The target is an AP2 domain-containing protein from Pseudomonadota.

Target sequence: MHLTRNETEKCVMARIVRQKKLHQKNFTLKQFGTWAKAETAARKWVKVTLAELPPPIGMKNRMTSRNTSGVVGVRLVHAVRRREDKEYPDWRWIAFWPGCPNSGGIGWSVNKYGDEHAFVLACLARKLESVDRDAIDAEFETFKTTRDYKRLLKLKQITPA

Starting minibinder sequence: QSPKEREFQEYWRFYLRGFRQTYAAEHGPEALSSPAFRREVRQAYDDYYEEFQADPFNRFLQQ

A model of the two together, with the target as the first chain:
Amino acid sequence: MHLTRNETEKCVMARIVRQKKLHQKNFTLKQFGTWAKAETAARKWVKVTLAELPPPIGMKNRMTSRNTSGVVGVRLVHAVRRREDKEYPDWRWIAFWPGCPNSGGIGWSVNKYGDEHAFVLACLARKLESVDRDAIDAEFETFKTTRDYKRLLKLKQITPA
Amino acid sequence: QSPKEREFQEYWRFYLRGFRQTYAAEHGPEALSSPAFRREVRQAYDDYYEEFQADPFNRFLQQ
Repeated sequence: MHLTRNETEKCVMARIVRQKKLHQKNFTLKQFGTWAKAETAARKWVKVTLAELPPPIGMKNRMTSRNTSGVVGVRLVHAVRRREDKEYPDWRWIAFWPGCPNSGGIGWSVNKYGDEHAFVLACLARKLESVDRDAIDAEFETFKTTRDYKRLLKLKQITPA
Repeated sequence: QSPKEREFQEYWRFYLRGFRQTYAAEHGPEALSSPAFRREVRQAYDDYYEEFQADPFNRFLQQ
């Protein structure tokens, strides 16, 4: 559990241990006014911090972001890429819809496509309800020239760290 | 249960799968049974339902 209410110090304590390092921050009643507001701020800090930290050592599953994207069925997922014994962040935009053939959805790497491009590809996959990457790429080339491209980007609520 | 509610539950299951995986990776798999996790899931559910109801993307792209 990352959050602890400290009644004596009048704060919510947020603690994350990652790769043997402690990351900690306190959210006081003096700063936030109520326990509820302090807890909300602490949860937000934990969410952002987990998304930015490297994954736990020895974890088989990649870290995923819980952030809402602004588009239902489209998620930003945090992964770690290993190359030459170094770990690099590798974010993916993933789309899902009811009836999707892939239980994990279909996704695009931010490292490969860029954040906005990958986000739009995922959104188009959801619109087309398609796992056909060539069809989605073709749709992107038309869609990027439309006013709807800019409207879609205005809905985007999160970016990789 | 209405068709719109069924649709939301499919999106929710997909979102929740990722959320559970992230939470277990951070806190250990036993933490998925904790009261703290249950509170976070309820808050996430309410937030996601609001996003689903307000989703201009879904309305927009169905035109």

All structures and binding outcomes described here were computed rather than measured.

The first round changed binder glutamate 10 to valine, arginine 17 to threonine, threonine 22 to tyrosine and asparagine 58 to glutamate. Predicted binding remained comparable, so the starting design stayed the baseline. The pose shifted, with Val10 adding a contact to target Phe96 and Tyr22 hydrogen-bonding to the backbone of target Met63. Glu58 replaced a hydrogen bond to target Arg126 with a salt bridge, while Thr17 lost the bond to target Ser103. Gains and losses may have cancelled.

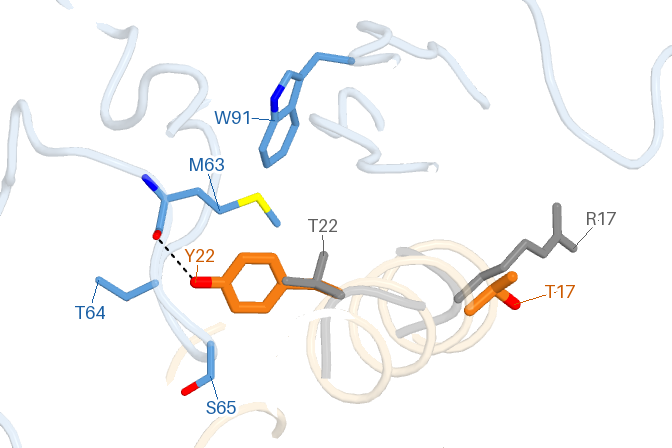
Threonine 22 to tyrosine and arginine 17 to threonine near target Met63 and Trp91, with old side chains gray, new ones orange and target residues blue. In every panel, a dashed line is a polar contact in that particular model; the discussion ignores those that don't recur across predictions.

With aspartate 46 changed to alanine, the binder was predicted to outbind the baseline, and the swap was kept. Neither residue touched the target steadily, so contacts did not explain the gain. Alanine favors helices more than aspartate does and may have steadied the binder's third helix.

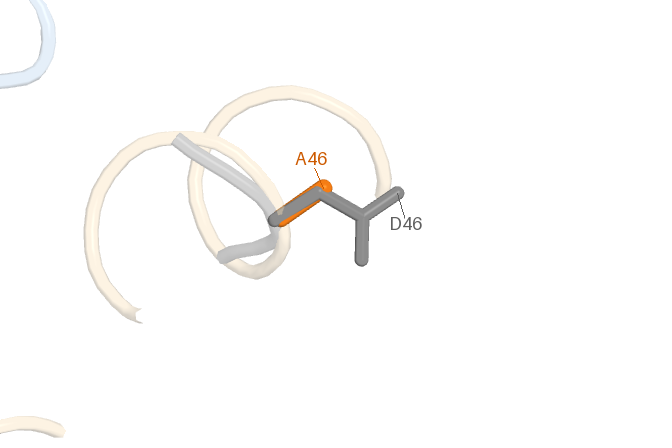
Aspartate 46 to alanine, with no target residue close enough to draw.

After the swap of phenylalanine 14 to arginine, the binder showed a large loss in predicted affinity, and the baseline stood. From the first helix, Phe14 had rested against target Arg75, Ile94, Ala95 and Phe96. The variant could not be placed reliably, perhaps because it brought a positive charge into a largely nonpolar patch beside another arginine.

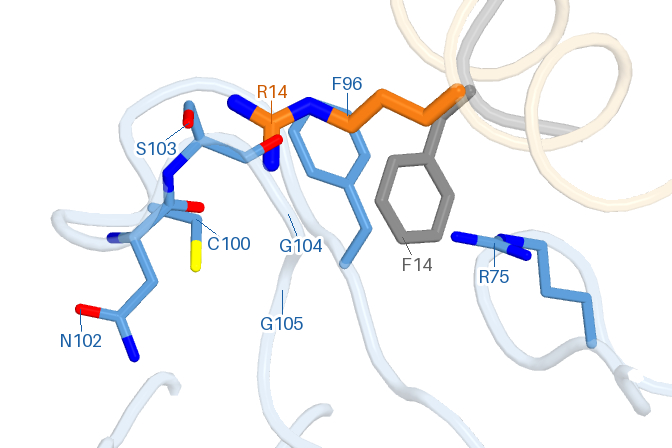
Phenylalanine 14 to arginine, overlaid on the earlier pose near target Arg75 and Phe96.

Modelling of alanine 25 to valine placed it far above the baseline, and it was carried forward. Ala25, in the first helix, had only grazed target His78, whereas valine packed against both His78 and Val80 on that strand. Its branched, nonpolar side chain probably filled space that a methyl group left open. Elsewhere, binder Gln63 gained contact with target Arg151.

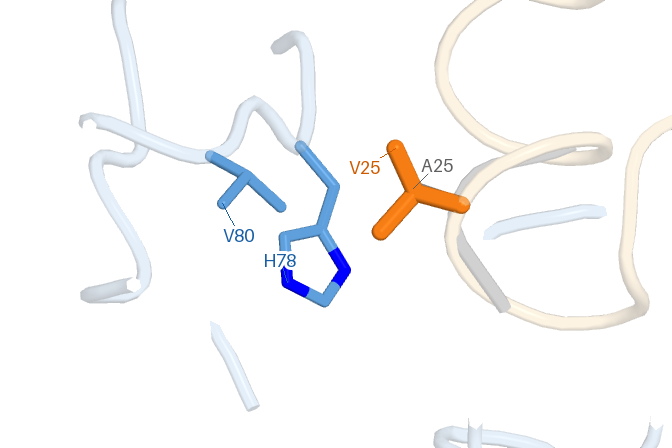
Alanine 25 to valine beside target His78 and Val80.

Introducing glutamine 1 to methionine, phenylalanine 14 to glycine, glutamate 50 to arginine and proline 56 to alanine increased predicted affinity, and all four joined the baseline. The contacts offered no explanation. Binder positions 1 and 50 made no steady contact, and position 56 still only brushed target Gly70 and Leu155. Gly14 gave up most of the ring's packing, and binder Tyr11 lost contact with target Phe96. No single swap could be credited, but the ring was dispensable in this combination, suggesting that the earlier trouble at position 14 came from arginine itself.

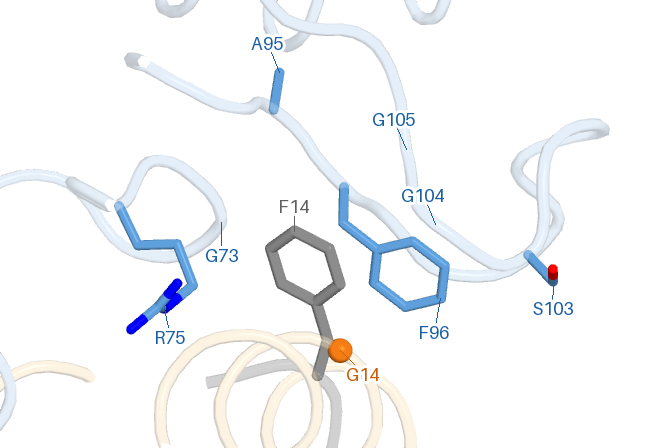
Phenylalanine 14 to glycine near target Arg75, Ala95 and Phe96.

Predicted binding deteriorated sharply after the swap of phenylalanine 57 to leucine, which was discarded. From the fourth helix, Phe57 had reached target Val71 and the helical residues Cys123, Arg126, Lys127 and Leu152. Leucine retained only Val71, and a new hydrogen bond from binder Glu51 to that residue's backbone did not compensate. The site seemed to need the reach and breadth of an aromatic ring.

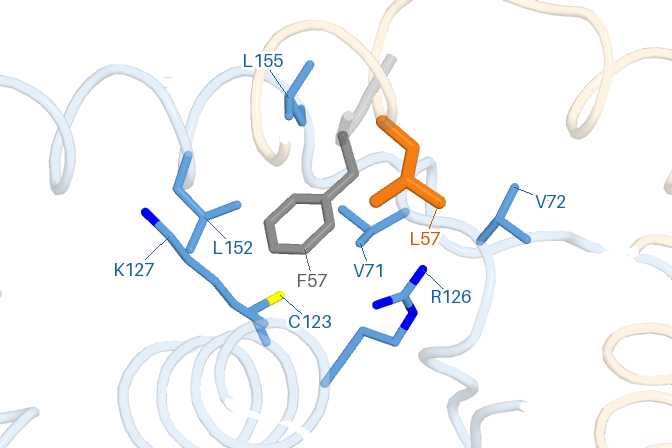
Phenylalanine 57 to leucine among target Val71, Cys123, Arg126 and Leu152.

With aspartate 47 to tyrosine, glutamate 51 to asparagine, phenylalanine 52 to leucine and glutamine 63 to tryptophan in place, the binder was predicted to fall far short of the baseline. No dependable pose emerged, and the set was dropped. Binder Glu51 had hydrogen-bonded to Thr68 and the Gly70 backbone in a target loop, where binder Phe52 also covered Val72. Binder Gln63 had bonded to target Arg151, while Asp47 made only glancing contact. Any of these changes could have contributed.

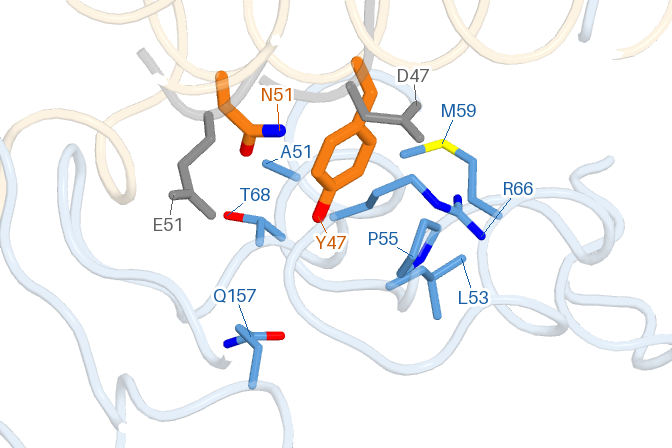
Glutamate 51 to asparagine and aspartate 47 to tyrosine, with target Arg66, Thr68 and Gln157.

After the swap of leucine 61 to glutamine, predicted affinity fell steeply, and leucine was retained. Leu61, in the fourth helix, had lain against target Lys127, which glutamine scarcely reached. Lysine carries its charge at the end of a hydrocarbon stem, and that stem probably suited a nonpolar neighbor better than an amide.

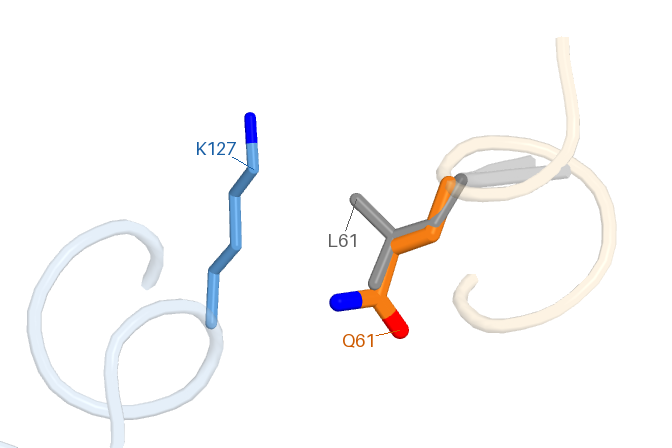
Leucine 61 to glutamine beside target Lys127.

Modelling put tyrosine 23 to proline far below the baseline, which was unchanged. Tyr23 had no steady contact with the target, yet the variant's placement was uncertain. Proline cannot donate a backbone hydrogen bond, so it probably distorted the first helix close to the contacts made by binder Thr22 and Val25.

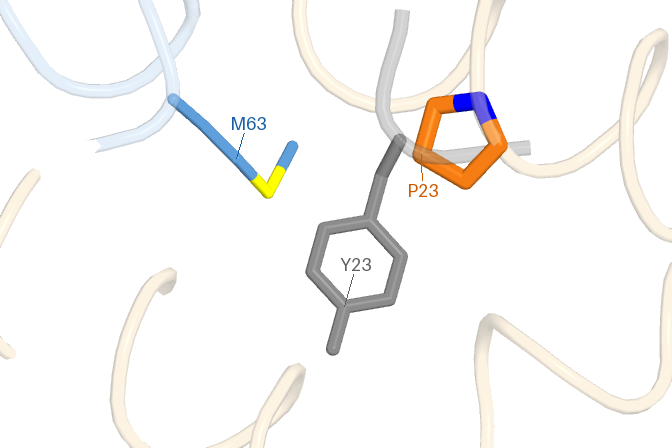
Tyrosine 23 to proline, overlaid on the earlier pose near target Met63.

Introducing glutamate 7 to aspartate, tyrosine 15 to phenylalanine, alanine 56 to aspartate and phenylalanine 60 to glutamate greatly decreased predicted affinity, and none was kept. No reliable complex was found. The first three positions had only skimmed the target, but binder Phe60 had packed against target Phe143, Asp148, Arg151, Leu152 and Leu155. Putting a carboxylate on that partly greasy surface was a plausible cause, though it was not tested alone.

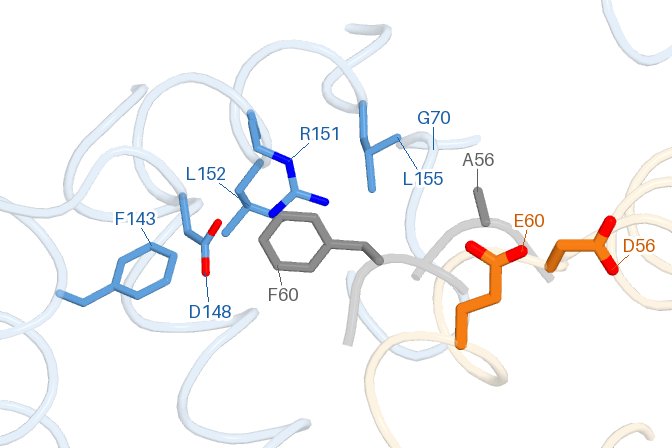
Phenylalanine 60 to glutamate and alanine 56 to aspartate, overlaid on the earlier pose near target Phe143, Leu152 and Leu155.

Predicted binding worsened greatly after glutamine 21 to arginine, valine 25 to alanine, glutamine 43 to arginine and glutamate 51 to glutamine, so the baseline held. The variant had no trustworthy pose. Binder Gln21 had packed against target Val77, and Gln43 against target Arg66, where another arginine might be repelled. The set also reversed the favorable swap at position 25 and neutralized Glu51, leaving several possible causes.

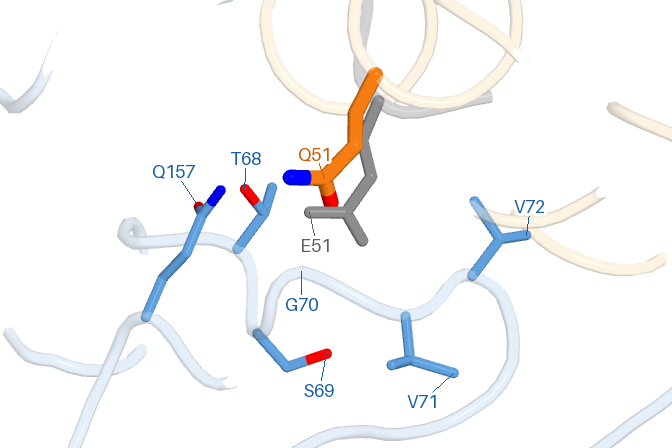
Glutamate 51 to glutamine, overlaid on the earlier pose near target Thr68, Gly70 and Val72.

With glutamate 10 to glutamine, valine 25 to isoleucine, phenylalanine 52 to serine and phenylalanine 57 to methionine, the binder was expected to underperform the baseline by a wide margin. It could not be positioned with confidence and was set aside. Binder Glu10 had touched target Pro98, and Val25 the target's His78 strand. Removing the rings at 52 and 57 probably cost packing around target Val71 and Val72, so the result said little about isoleucine at 25.

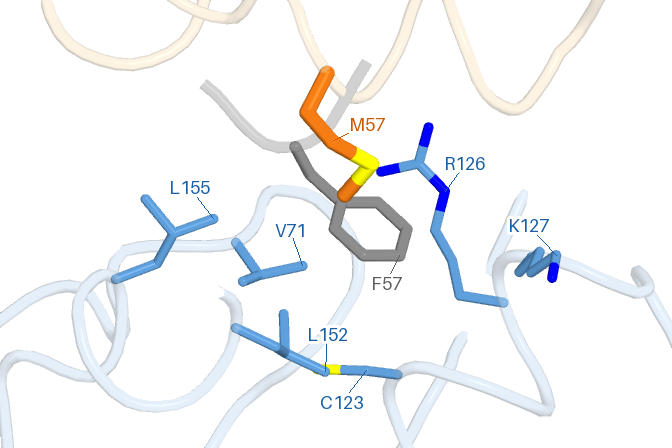
Phenylalanine 57 to methionine, overlaid on the earlier pose near target Val71, Cys123 and Leu152.

After glutamate 51 to lysine alone, the binder showed a large drop in predicted affinity, and glutamate stayed. No convincing pose remained. From the third helix, Glu51 had packed along target Thr68, Gly70 and Val72 while hydrogen-bonding to the first two. Lysine reverses the charge and cannot accept hydrogen bonds, suggesting that this loop favored a carboxylate.

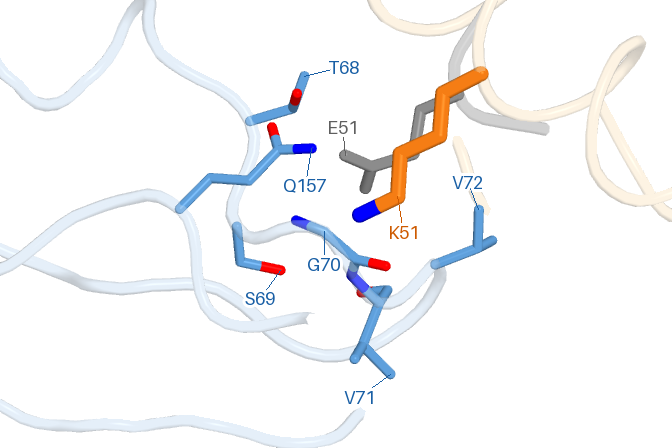
Glutamate 51 to lysine, overlaid on the earlier pose near target Thr68, Gly70 and Val72.

Modelling placed the combination of glutamate 10 to aspartate, phenylalanine 19 to tyrosine, glutamate 26 to arginine and glutamate 51 to leucine far below the baseline, and it was not adopted. Asp10 still met target Pro98, but Tyr19 lost target Ser65, and Arg26 lost the hydrogen bond to target His78. Leu51 preserved the packing on the target loop without its hydrogen bonds. This hinted that packing alone was insufficient there, although the other swaps confounded the comparison.

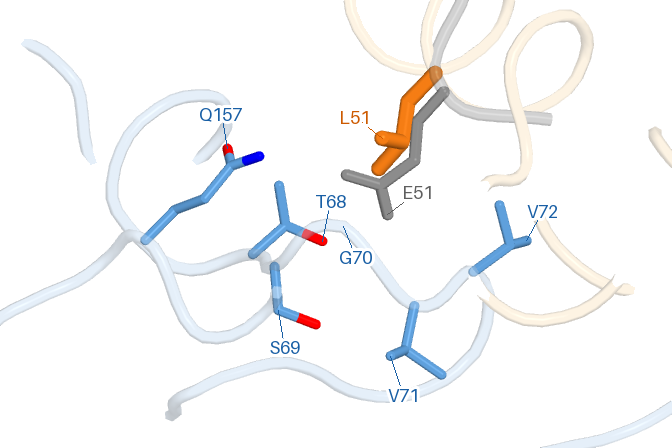
Glutamate 51 to leucine beside target Thr68, Gly70 and Val72.

Introducing glutamate 26 to tyrosine, tyrosine 48 to phenylalanine, glutamate 51 to arginine and phenylalanine 57 to leucine lowered predicted affinity severely, leaving the baseline in place. The binding pose was unresolved. Phe48 lacked the hydroxyl with which tyrosine could bond to the backbone of target Gly73, and the glutamates facing target His78 and Thr68 were gone. Leu57 had already been costly alone, so the other swaps could not be judged.

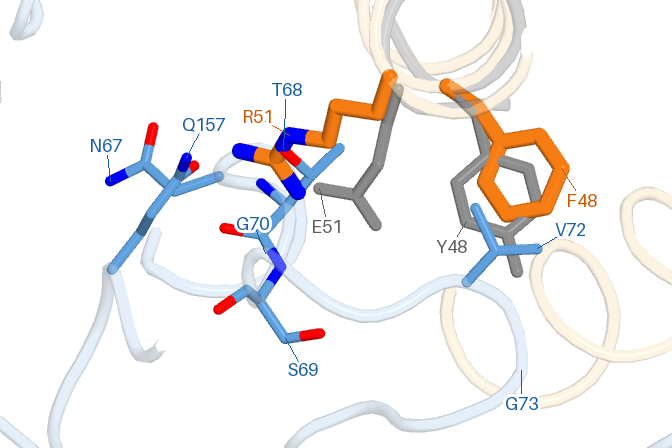
Glutamate 51 to arginine and tyrosine 48 to phenylalanine, overlaid on the earlier pose near target Thr68, Val72 and Gly73.

Predicted binding declined after leucine 61 to valine, though less than with glutamine, and the swap was not kept. Valine still packed against target Lys127, and binder Phe19 gained contact with target Asn67, so the contacts did not account for the loss. Valine may have preserved useful nonpolar character while being shorter and less suited to a helix.

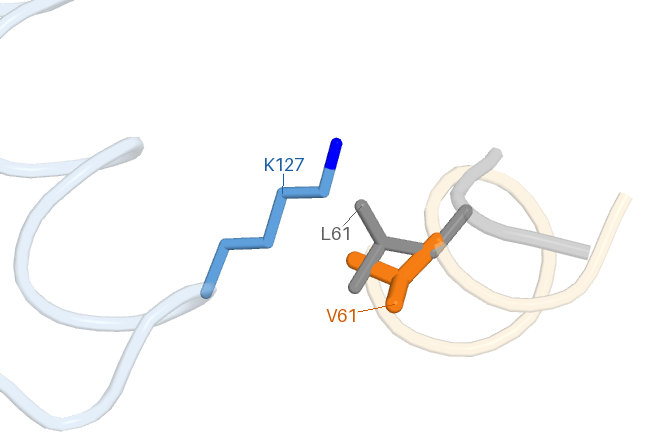
Leucine 61 to valine beside target Lys127.

With glutamate 26 changed to tryptophan, the binder was predicted to bind far less well than the baseline, and glutamate was retained. Trp26, in the first helix, still hydrogen-bonded to target His78 and now packed against target Pro55, Met59, Met63 and Trp91. These added contacts did not explain the decline. The lost negative charge may have mattered, or the bulky ring may have fitted poorly.

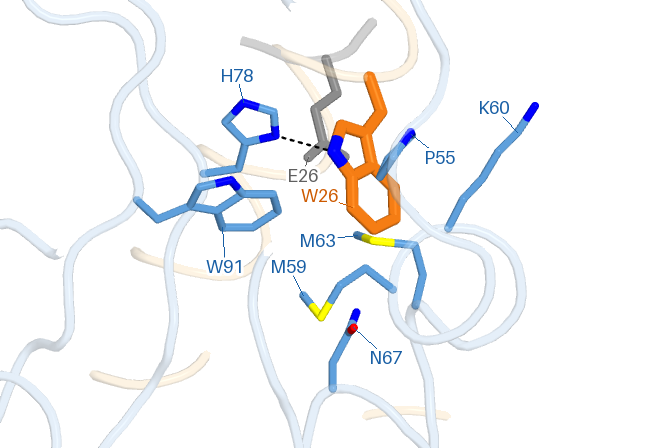
Glutamate 26 to tryptophan among target Met59, Met63, His78 and Trp91.

The best design was the baseline established in the fifth round, carrying Met1, Gly14, Val25, Ala46, Arg50 and Ala56. It was predicted to bind far better than the starting design, with a confidently modelled interface.

Its sequence was: MSPKEREFQEYWRGYLRGFRQTYAVEHGPEALSSPAFRREVRQAYADYYREFQADAFNRFLQQ

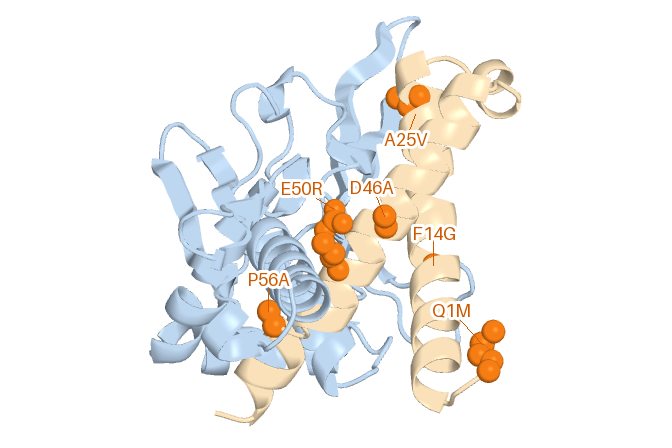
The final complex, with the target pale blue, the binder pale orange and side chains that differ from the start as orange spheres.

For this target, the predictions favored an aromatic ring at binder position 57 against target Val71, Cys123 and Leu152, leucine at 61 along target Lys127, and valine at 25 against the target's His78 strand. They also favored glutamate at 51 for the target's Thr68 loop, glutamate at 26 beside target His78, and alanine at the noncontacting position 46.

Other binder contacts persisted in the model without being tested singly. Tyr11, Tyr48 and Phe52 gathered around target Val72, Phe60 covered target Phe143 and Leu155, and Tyr11 and Asn58 hydrogen-bonded to target Arg126. The predictions argued against arginine at 14, proline at 23 within the first helix, tryptophan at 26, lysine at 51, a smaller side chain at 57, and a polar or shorter one at 61.